The target is actin-depolymerizing factor 5 from flowering plants.

Target sequence: MAMAYKMATEGMNVKEECQRWFMEMKWKKVHRFVVYKIDERSRAVLVDKVGGPGEGYEELVAALPTDDCRYAVFDFDFVTVDNCQKSKIFFIAWSPTASRIRAKILYATSKQGLRRVLDGVHYEVQATDSSEMGYDVIRGRAQ

Starting nanobody, numbered sequentially: QVQLQESGGGLVQAGGSLRLSCAASGNVDEINSMGWYRQAPGKEREFVAAIDNVGLTLYADSVKGRFTISRDNAKNTVYLQMNSLKPEDTAVYYCASSGSKYWGQGTQVTVSS

Folding the sequences together gives this model.
Amino acid sequence: MAMAYKMATEGMNVKEECQRWFMEMKWKKVHRFVVYKIDERSRAVLVDKVGGPGEGYEELVAALPTDDCRYAVFDFDFVTVDNCQKSKIFFIAWSPTASRIRAKILYATSKQGLRRVLDGVHYEVQATDSSEMGYDVIRGRAQ
Amino acid sequence: QVQLQESGGGLVQAGGSLRLSCAASGNVDEINSMGWYRQAPGKEREFVAAIDNVGLTLYADSVKGRFTISRDNAKNTVYLQMNSLKPEDTAVYYCASSGSKYWGQGTQVTVSS
């Protein structure tokens, strides 16, 4: 456990595609979310899914497995009380109760490595089910 | 507050080159990535290129292979090298920060046939 934990935090490779799709989301505004996963064999964080054009919150929730961990970023658009259109980027650490304990530990210890390359995240959400990342929770955080 | 100042626009014949610069000043620690958009008369603003704080670049398909974005962190300046210019590249080019919080005033690029 201790050696595996140390290796996971020091040796986890974040694939360039993770940064590239995050940049796509931020700058091109065609894709509203990116889902990431860890491949234990290669010791890498890689892209699991990119939201298609027109896909949003509901599709993101549908892409999160009920029995495994993921990370995700989501571009939340809203209008302020003074009618300004704004965008806030949420980082979601998805860790459902049914996921394996080794996965929960691996994702918790690897999170900072991914966060380091995802420049410009505004808020972080830790969720064990979809209610903890519900639209009203996200909206409340953004305002 | 951050100020973004573009320079390097102008008139060039098709096939020619221009280099745009965008210098950031003020509270530059607020900026994490910078990029370029362009807007031709009567058209929607479109993304051109962006570069993040560790040097990862992103390009619109219409400019890939012809345009190169780079940055000089010591000068807080981003450059857009535009080669093999086409009349379709004629537009006002705007420098922007991530999230479009800060914008330059724009620099005109005109490509004659």

All structures and binding outcomes here are computed predictions, not measurements.

## Trial 1

Problem: Say we change binder leucine 56 to phenylalanine and serine 98 to aspartate. Gain, loss, or no real change in binding?

Solution: A predicted gain, making this the current lead. Phe56 keeps leucine's contacts with target Glu16, Gln19 and Arg20 and adds Met23 along the same helix. Asp98, in CDR3, trades packing against target Trp27 for a salt bridge to Lys26. Either change could be responsible.

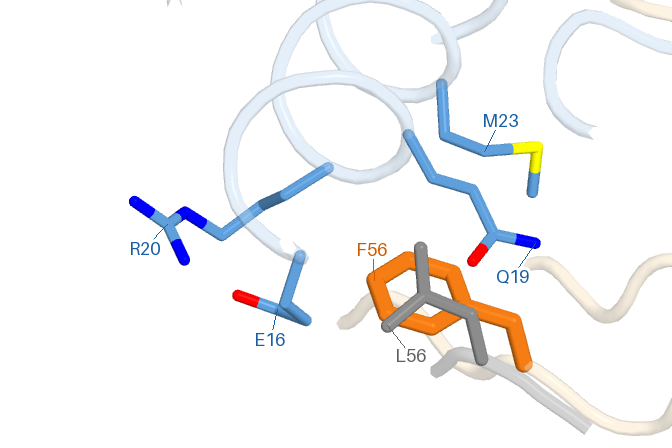
Leucine 56 (old, gray) to phenylalanine (new, orange), with target Glu16, Gln19, Arg20 and Met23 (blue). These views use one predicted model apiece and draw its polar contacts as dashes; a bond that most other predictions lack is treated as absent in the text.

## Trial 2

Problem: Does changing alanine 50 to leucine, tyrosine 59 to histidine and serine 100 to aspartate cost any binding?

Solution: Yes, much predicted binding is lost. Asp100 pairs with target Lys29 and Leu50 still meets Trp27, but His59 makes no lasting contact, and other binder residues lose packing against Met23 and Glu16. The larger Leu50 may crowd the interface.

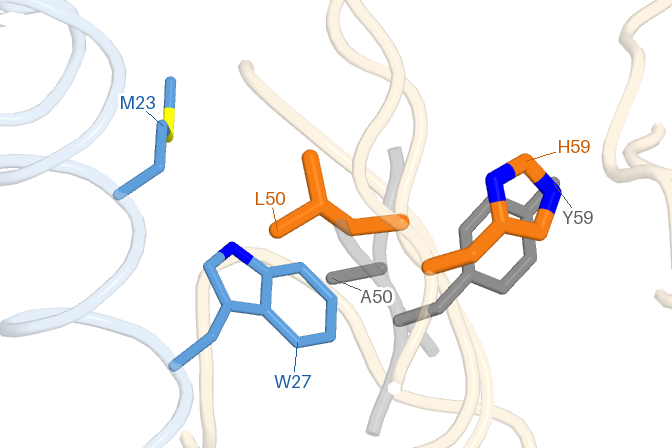
Alanine 50 to leucine and tyrosine 59 to histidine, with target Met23 and Trp27.

## Trial 3

Problem: What is your verdict on phenylalanine 56 to methionine with aspartate 98 to tryptophan: help, hindrance, or neither?

Solution: A predicted hindrance. Met56 keeps the same partners. Trp98 spreads across a target patch including Trp27, Ile89 and His122, but the Lys26 salt bridge disappears and the binder shifts. Broader contact need not mean a better fit.

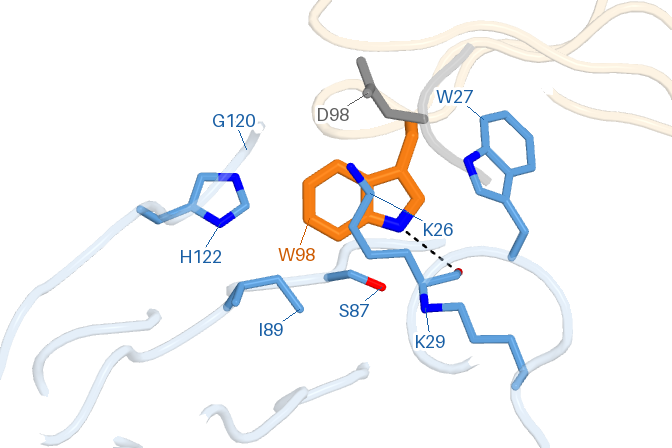
Aspartate 98 to tryptophan, with target Lys26, Trp27, Ile89 and His122.

## Trial 4

Problem: Does changing alanine 50 to methionine and leucine 58 to tryptophan gain or lose affinity against the current lead?

Solution: Predicted affinity falls sharply. The variant cannot be placed reliably, so its contacts are unknown. In the current lead, Ala50 meets target Trp27 and Leu58 meets Met23, Glu24 and Lys28, perhaps leaving little room for bulk.

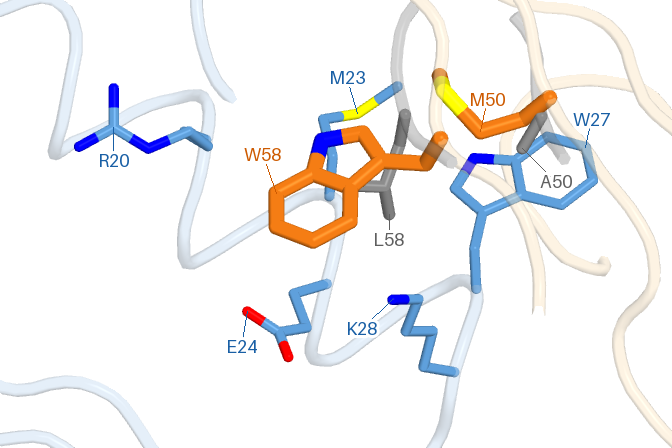
Leucine 58 to tryptophan and alanine 50 to methionine, with target Met23, Glu24 and Trp27.

## Trial 5

Problem: Where does valine 54 to leucine with lysine 101 to asparagine stand relative to the current lead?

Solution: Ahead in predicted binding, and both changes carry forward. Leu54 now grazes target Arg116 and Val117 as well as Gln19. Asn101 brushes Lys86, Ser87 and His122, whereas lysine had no stable partner. Binder Ser33 also gains a hydrogen bond to target Lys26. Such light contacts explain little, though removing positive charge near Lys86 may help.

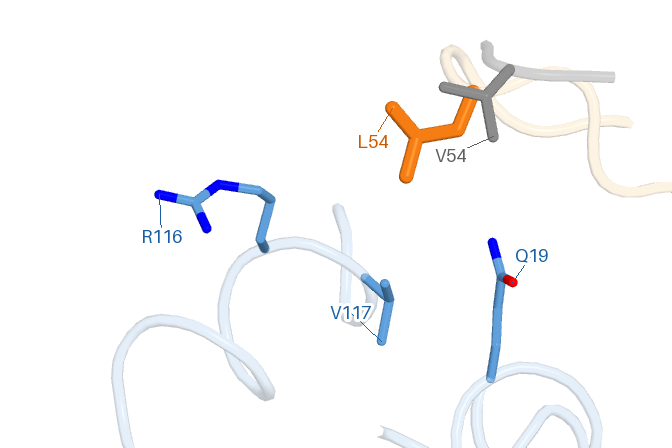
Valine 54 to leucine, with target Gln19, Arg116 and Val117.

## Trial 6

Problem: Will the binder do worse with leucine 58 to arginine and serine 100 to alanine?

Solution: Yes, predicted binding is far worse. Arg58 forms a salt bridge with target Glu24, but brings positive charge near Arg20 and Lys28, where leucine was neutral. Repulsion may outweigh the bridge. Binder Phe56 loses packing too, while Ala100 only skims target Trp27.

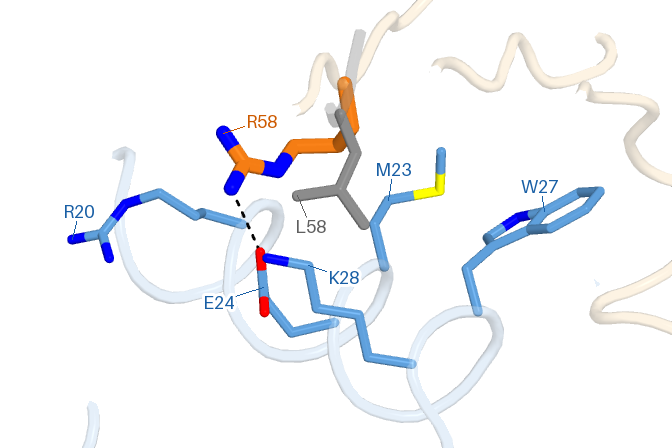
Leucine 58 to arginine, with target Arg20, Glu24 and Lys28.

## Trial 7

Problem: Say we change glycine 99 to aspartate and serine 100 to proline. Gain, loss, or no real change?

Solution: A predicted loss. Both original residues touch the target lightly. Asp99 hydrogen-bonds to target His122, but Pro100 loses contact and binder Ser33 loses its bond to target Lys26. Replacing glycine and adding proline may restrict CDR3 unfavorably.

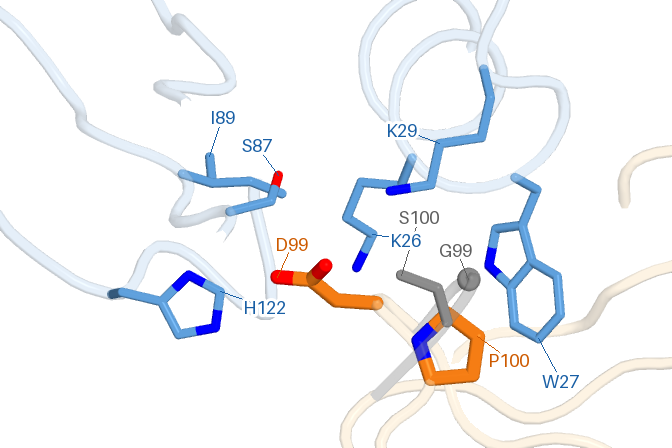
Glycine 99 to aspartate and serine 100 to proline, with target Lys26, Lys29 and His122.

## Trial 8

Problem: Does changing serine 33 to aspartate, asparagine 53 to arginine and glycine 99 to histidine cost any binding?

Solution: No, predicted binding improves, and all three join the current lead. Asp33, in CDR1, takes over the salt bridge to target Lys26, while binder Asp98 bonds to target His122. Arg53 turns a glancing contact with target Asp119 into a salt bridge and a backbone hydrogen bond. Where glycine offered no side chain, His99 lies against target Trp27 and Ile89 and hydrogen-bonds to Lys29, Ser87 and the Lys26 backbone. Matched charges and fuller packing probably help, but individual contributions cannot be separated.

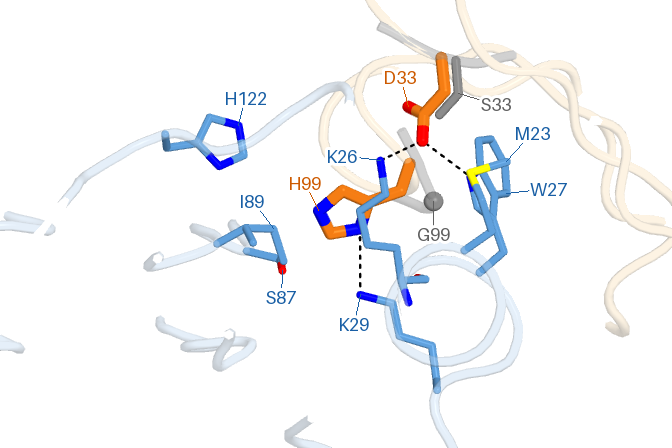
Glycine 99 to histidine and serine 33 to aspartate, with target Lys26, Trp27, Lys29 and Ser87.

## Trial 9

Problem: Is arginine 53 to histidine with serine 100 to tyrosine a help, a hindrance, or neither?

Solution: A predicted hindrance. His53 keeps the backbone bond to target Asp119 but loses the salt bridge, as expected of a mostly neutral side chain. Tyr100 retains serine's bond to target Lys29 and adds one to Asp77, while binder His99 loses its bond to target Lys26.

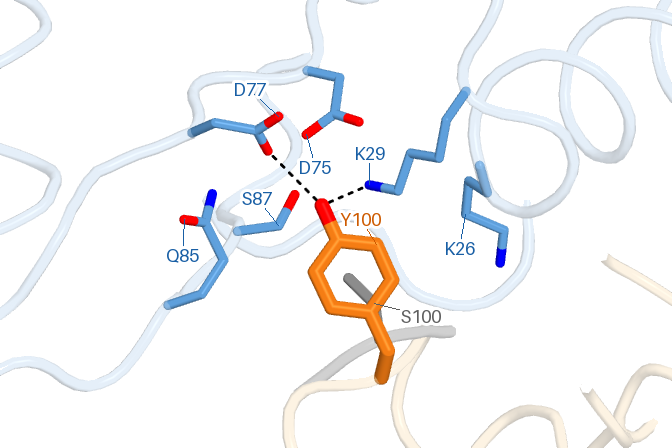
Serine 100 to tyrosine, with target Lys29, Asp77 and Ser87.

## Trial 10

Problem: Does changing glycine 35 to serine and aspartate 52 to glutamate gain or lose affinity?

Solution: It loses much predicted affinity. Glu52 gains a salt bridge to target Lys26 but gives up the hydrogen bond to Gln19. Ser35 presses on target Trp27, which loses a bond from binder Asp33 and packing from Tyr37. Even a small side chain may unsettle this pocket.

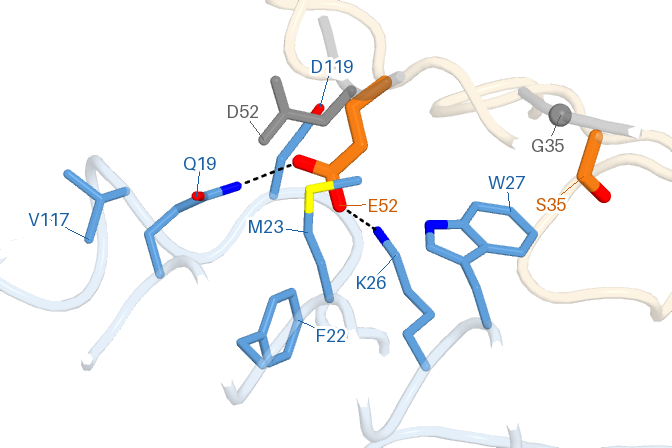
Aspartate 52 to glutamate and glycine 35 to serine, with target Gln19, Lys26 and Trp27.

## Trial 11

Problem: Where does glycine 35 to glutamine with serine 100 to glycine stand against the current lead?

Solution: Behind in predicted binding. Gln35 meets target Trp27, and binder Tyr37 again loses its packing there, consistent with crowding. Gly100 forfeits the hydrogen bond to target Lys29.

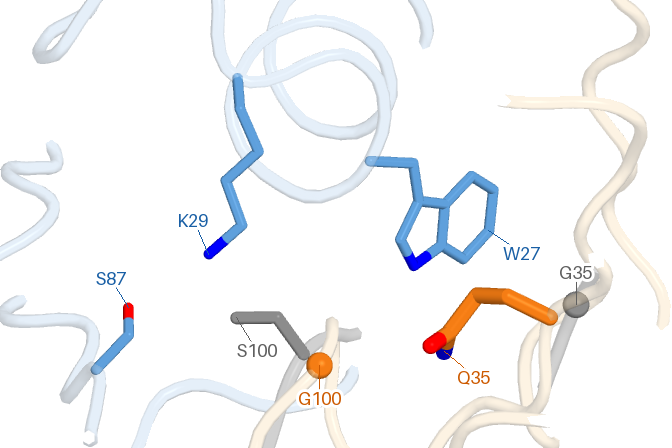
Serine 100 to glycine and glycine 35 to glutamine, with target Trp27 and Lys29.

## Trial 12

Problem: Will asparagine 32 to serine, alanine 96 to proline and histidine 99 to asparagine make binding worse?

Solution: Yes, predicted binding is worse. Ser32 touches target Asp119 instead of Gly120, and Pro96 largely withdraws from Trp27. Asn99 still makes hydrogen bonds but lacks histidine's packing against target Lys26 and Trp27, suggesting that the ring matters.

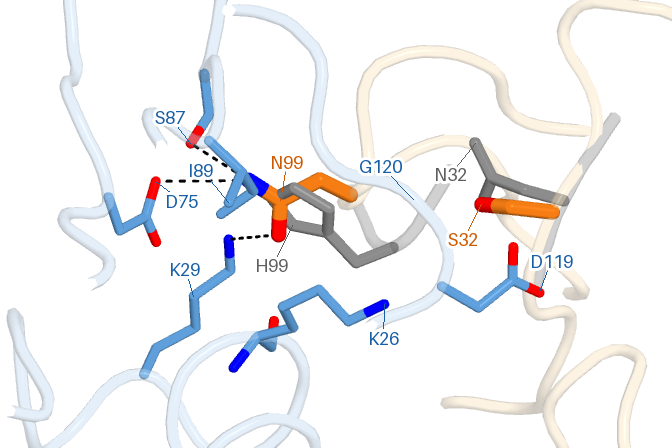
Histidine 99 to asparagine and asparagine 32 to serine, with target Lys26, Ser87 and Asp119.

## Trial 13

Problem: Say we change aspartate 33 to tryptophan, phenylalanine 56 to leucine and aspartate 98 to asparagine. Gain, loss, or no real change?

Solution: A large predicted loss, with no dependable structure to explain it. Trp33 cannot supply aspartate's salt bridge to target Lys26 and may crowd Trp27. The other changes could disturb contacts with the target helix and His122.

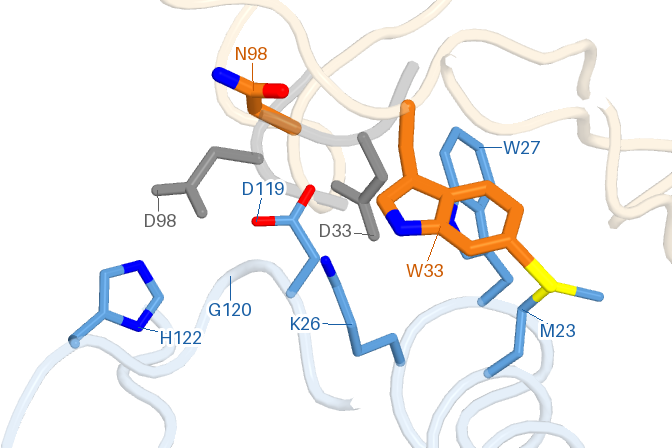
Aspartate 33 to tryptophan and aspartate 98 to asparagine, with target Lys26, Trp27 and His122.

## Trial 14

Problem: Does changing methionine 34 to phenylalanine, glycine 35 to phenylalanine and serine 100 to aspartate cost anything?

Solution: Yes, predicted binding drops steeply, and the binder's placement is uncertain. Met34 and Gly35 border target Trp27, where added rings may not fit. The fate of Ser100's bond to target Lys29 is unknown.

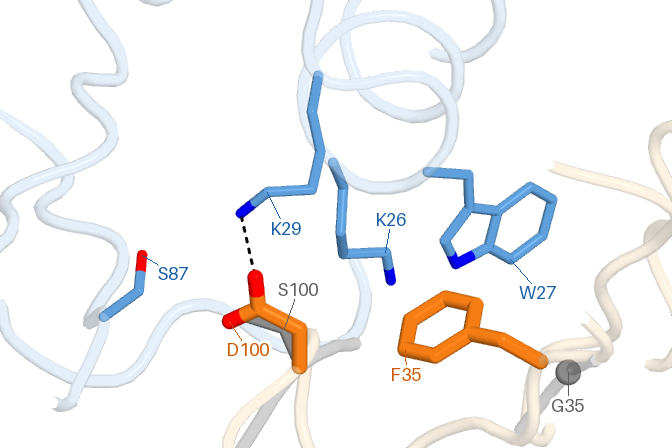
Serine 100 to aspartate and glycine 35 to phenylalanine, with target Trp27 and Lys29.

## Trial 15

Problem: Is alanine 50 to valine with asparagine 101 to threonine a help, a hindrance, or neither?

Solution: A major predicted hindrance. Val50 keeps contact with target Trp27 and adds Met23, but Thr101 loses asparagine's packing and hydrogen bond at Ser87. Crowding, the lost bond, or both could be responsible.

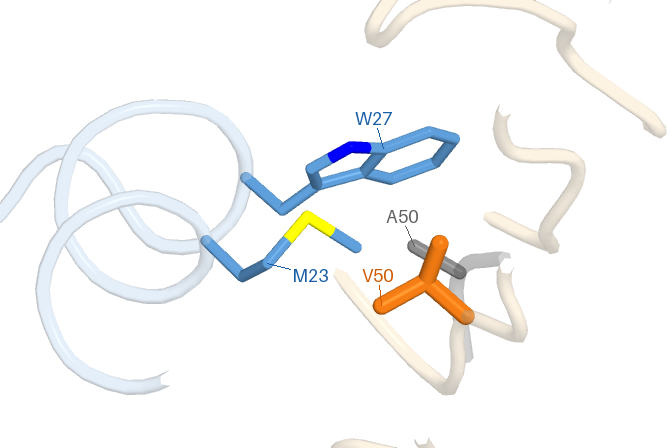
Alanine 50 to valine, with target Met23 and Trp27.

## Trial 16

Problem: Does changing phenylalanine 56 to aspartate and asparagine 101 to glutamine gain or lose affinity?

Solution: Predicted affinity falls greatly. Asp56 touches only target Gln19, giving up the ring's coverage of Glu16 and Arg20. The longer Gln101 misses the bond to the target's Ser87 backbone, and binder Arg53 loses its salt bridge.

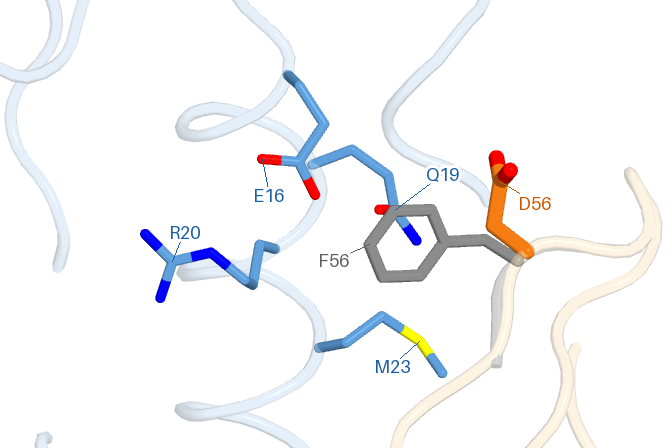
Phenylalanine 56 to aspartate, with target Glu16, Gln19 and Arg20.

## What the target wants

The best design comes from trial 8 and includes the changes of trials 1 and 5. It is predicted to bind far better than the start, with a confidently modelled interface.

Final sequence: QVQLQESGGGLVQAGGSLRLSCAASGNVDEINDMGWYRQAPGKEREFVAAIDRLGFTLYADSVKGRFTISRDNAKNTVYLQMNSLKPEDTAVYYCASDHSNYWGQGTQVTVSS

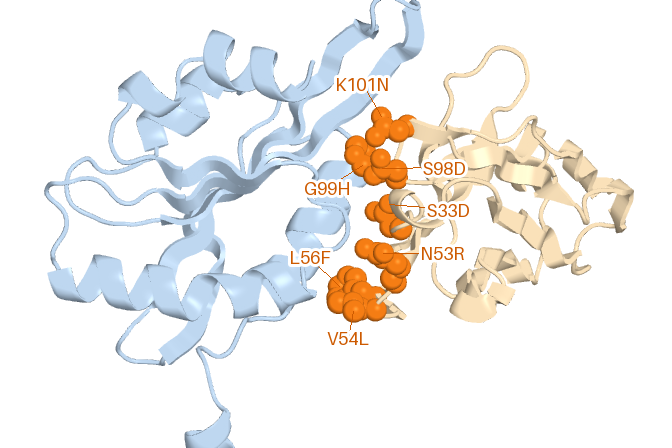
The final complex, with the target pale blue, the binder pale orange and changed side chains as orange spheres.

The predictions favor a pocket around target Trp27, built from the binder's aromatic Tyr37, Phe47 and His99 and small Gly35, Ala50 and Ala96. Hydrophobic Phe56 and Leu58 cover the adjoining helix. Binder Asp33 and Arg53 complement the charges of target Lys26 and Asp119, while polar Asp98, Ser100 and Asn101 hydrogen-bond to target His122, Lys29 and Ser87, respectively.

Because every trial combines changes, rules for single positions remain inferences. The predictions favor avoiding extra bulk at binder positions 35 and 50, charge at 56 and 58, and new salt bridges that come at the expense of existing packing.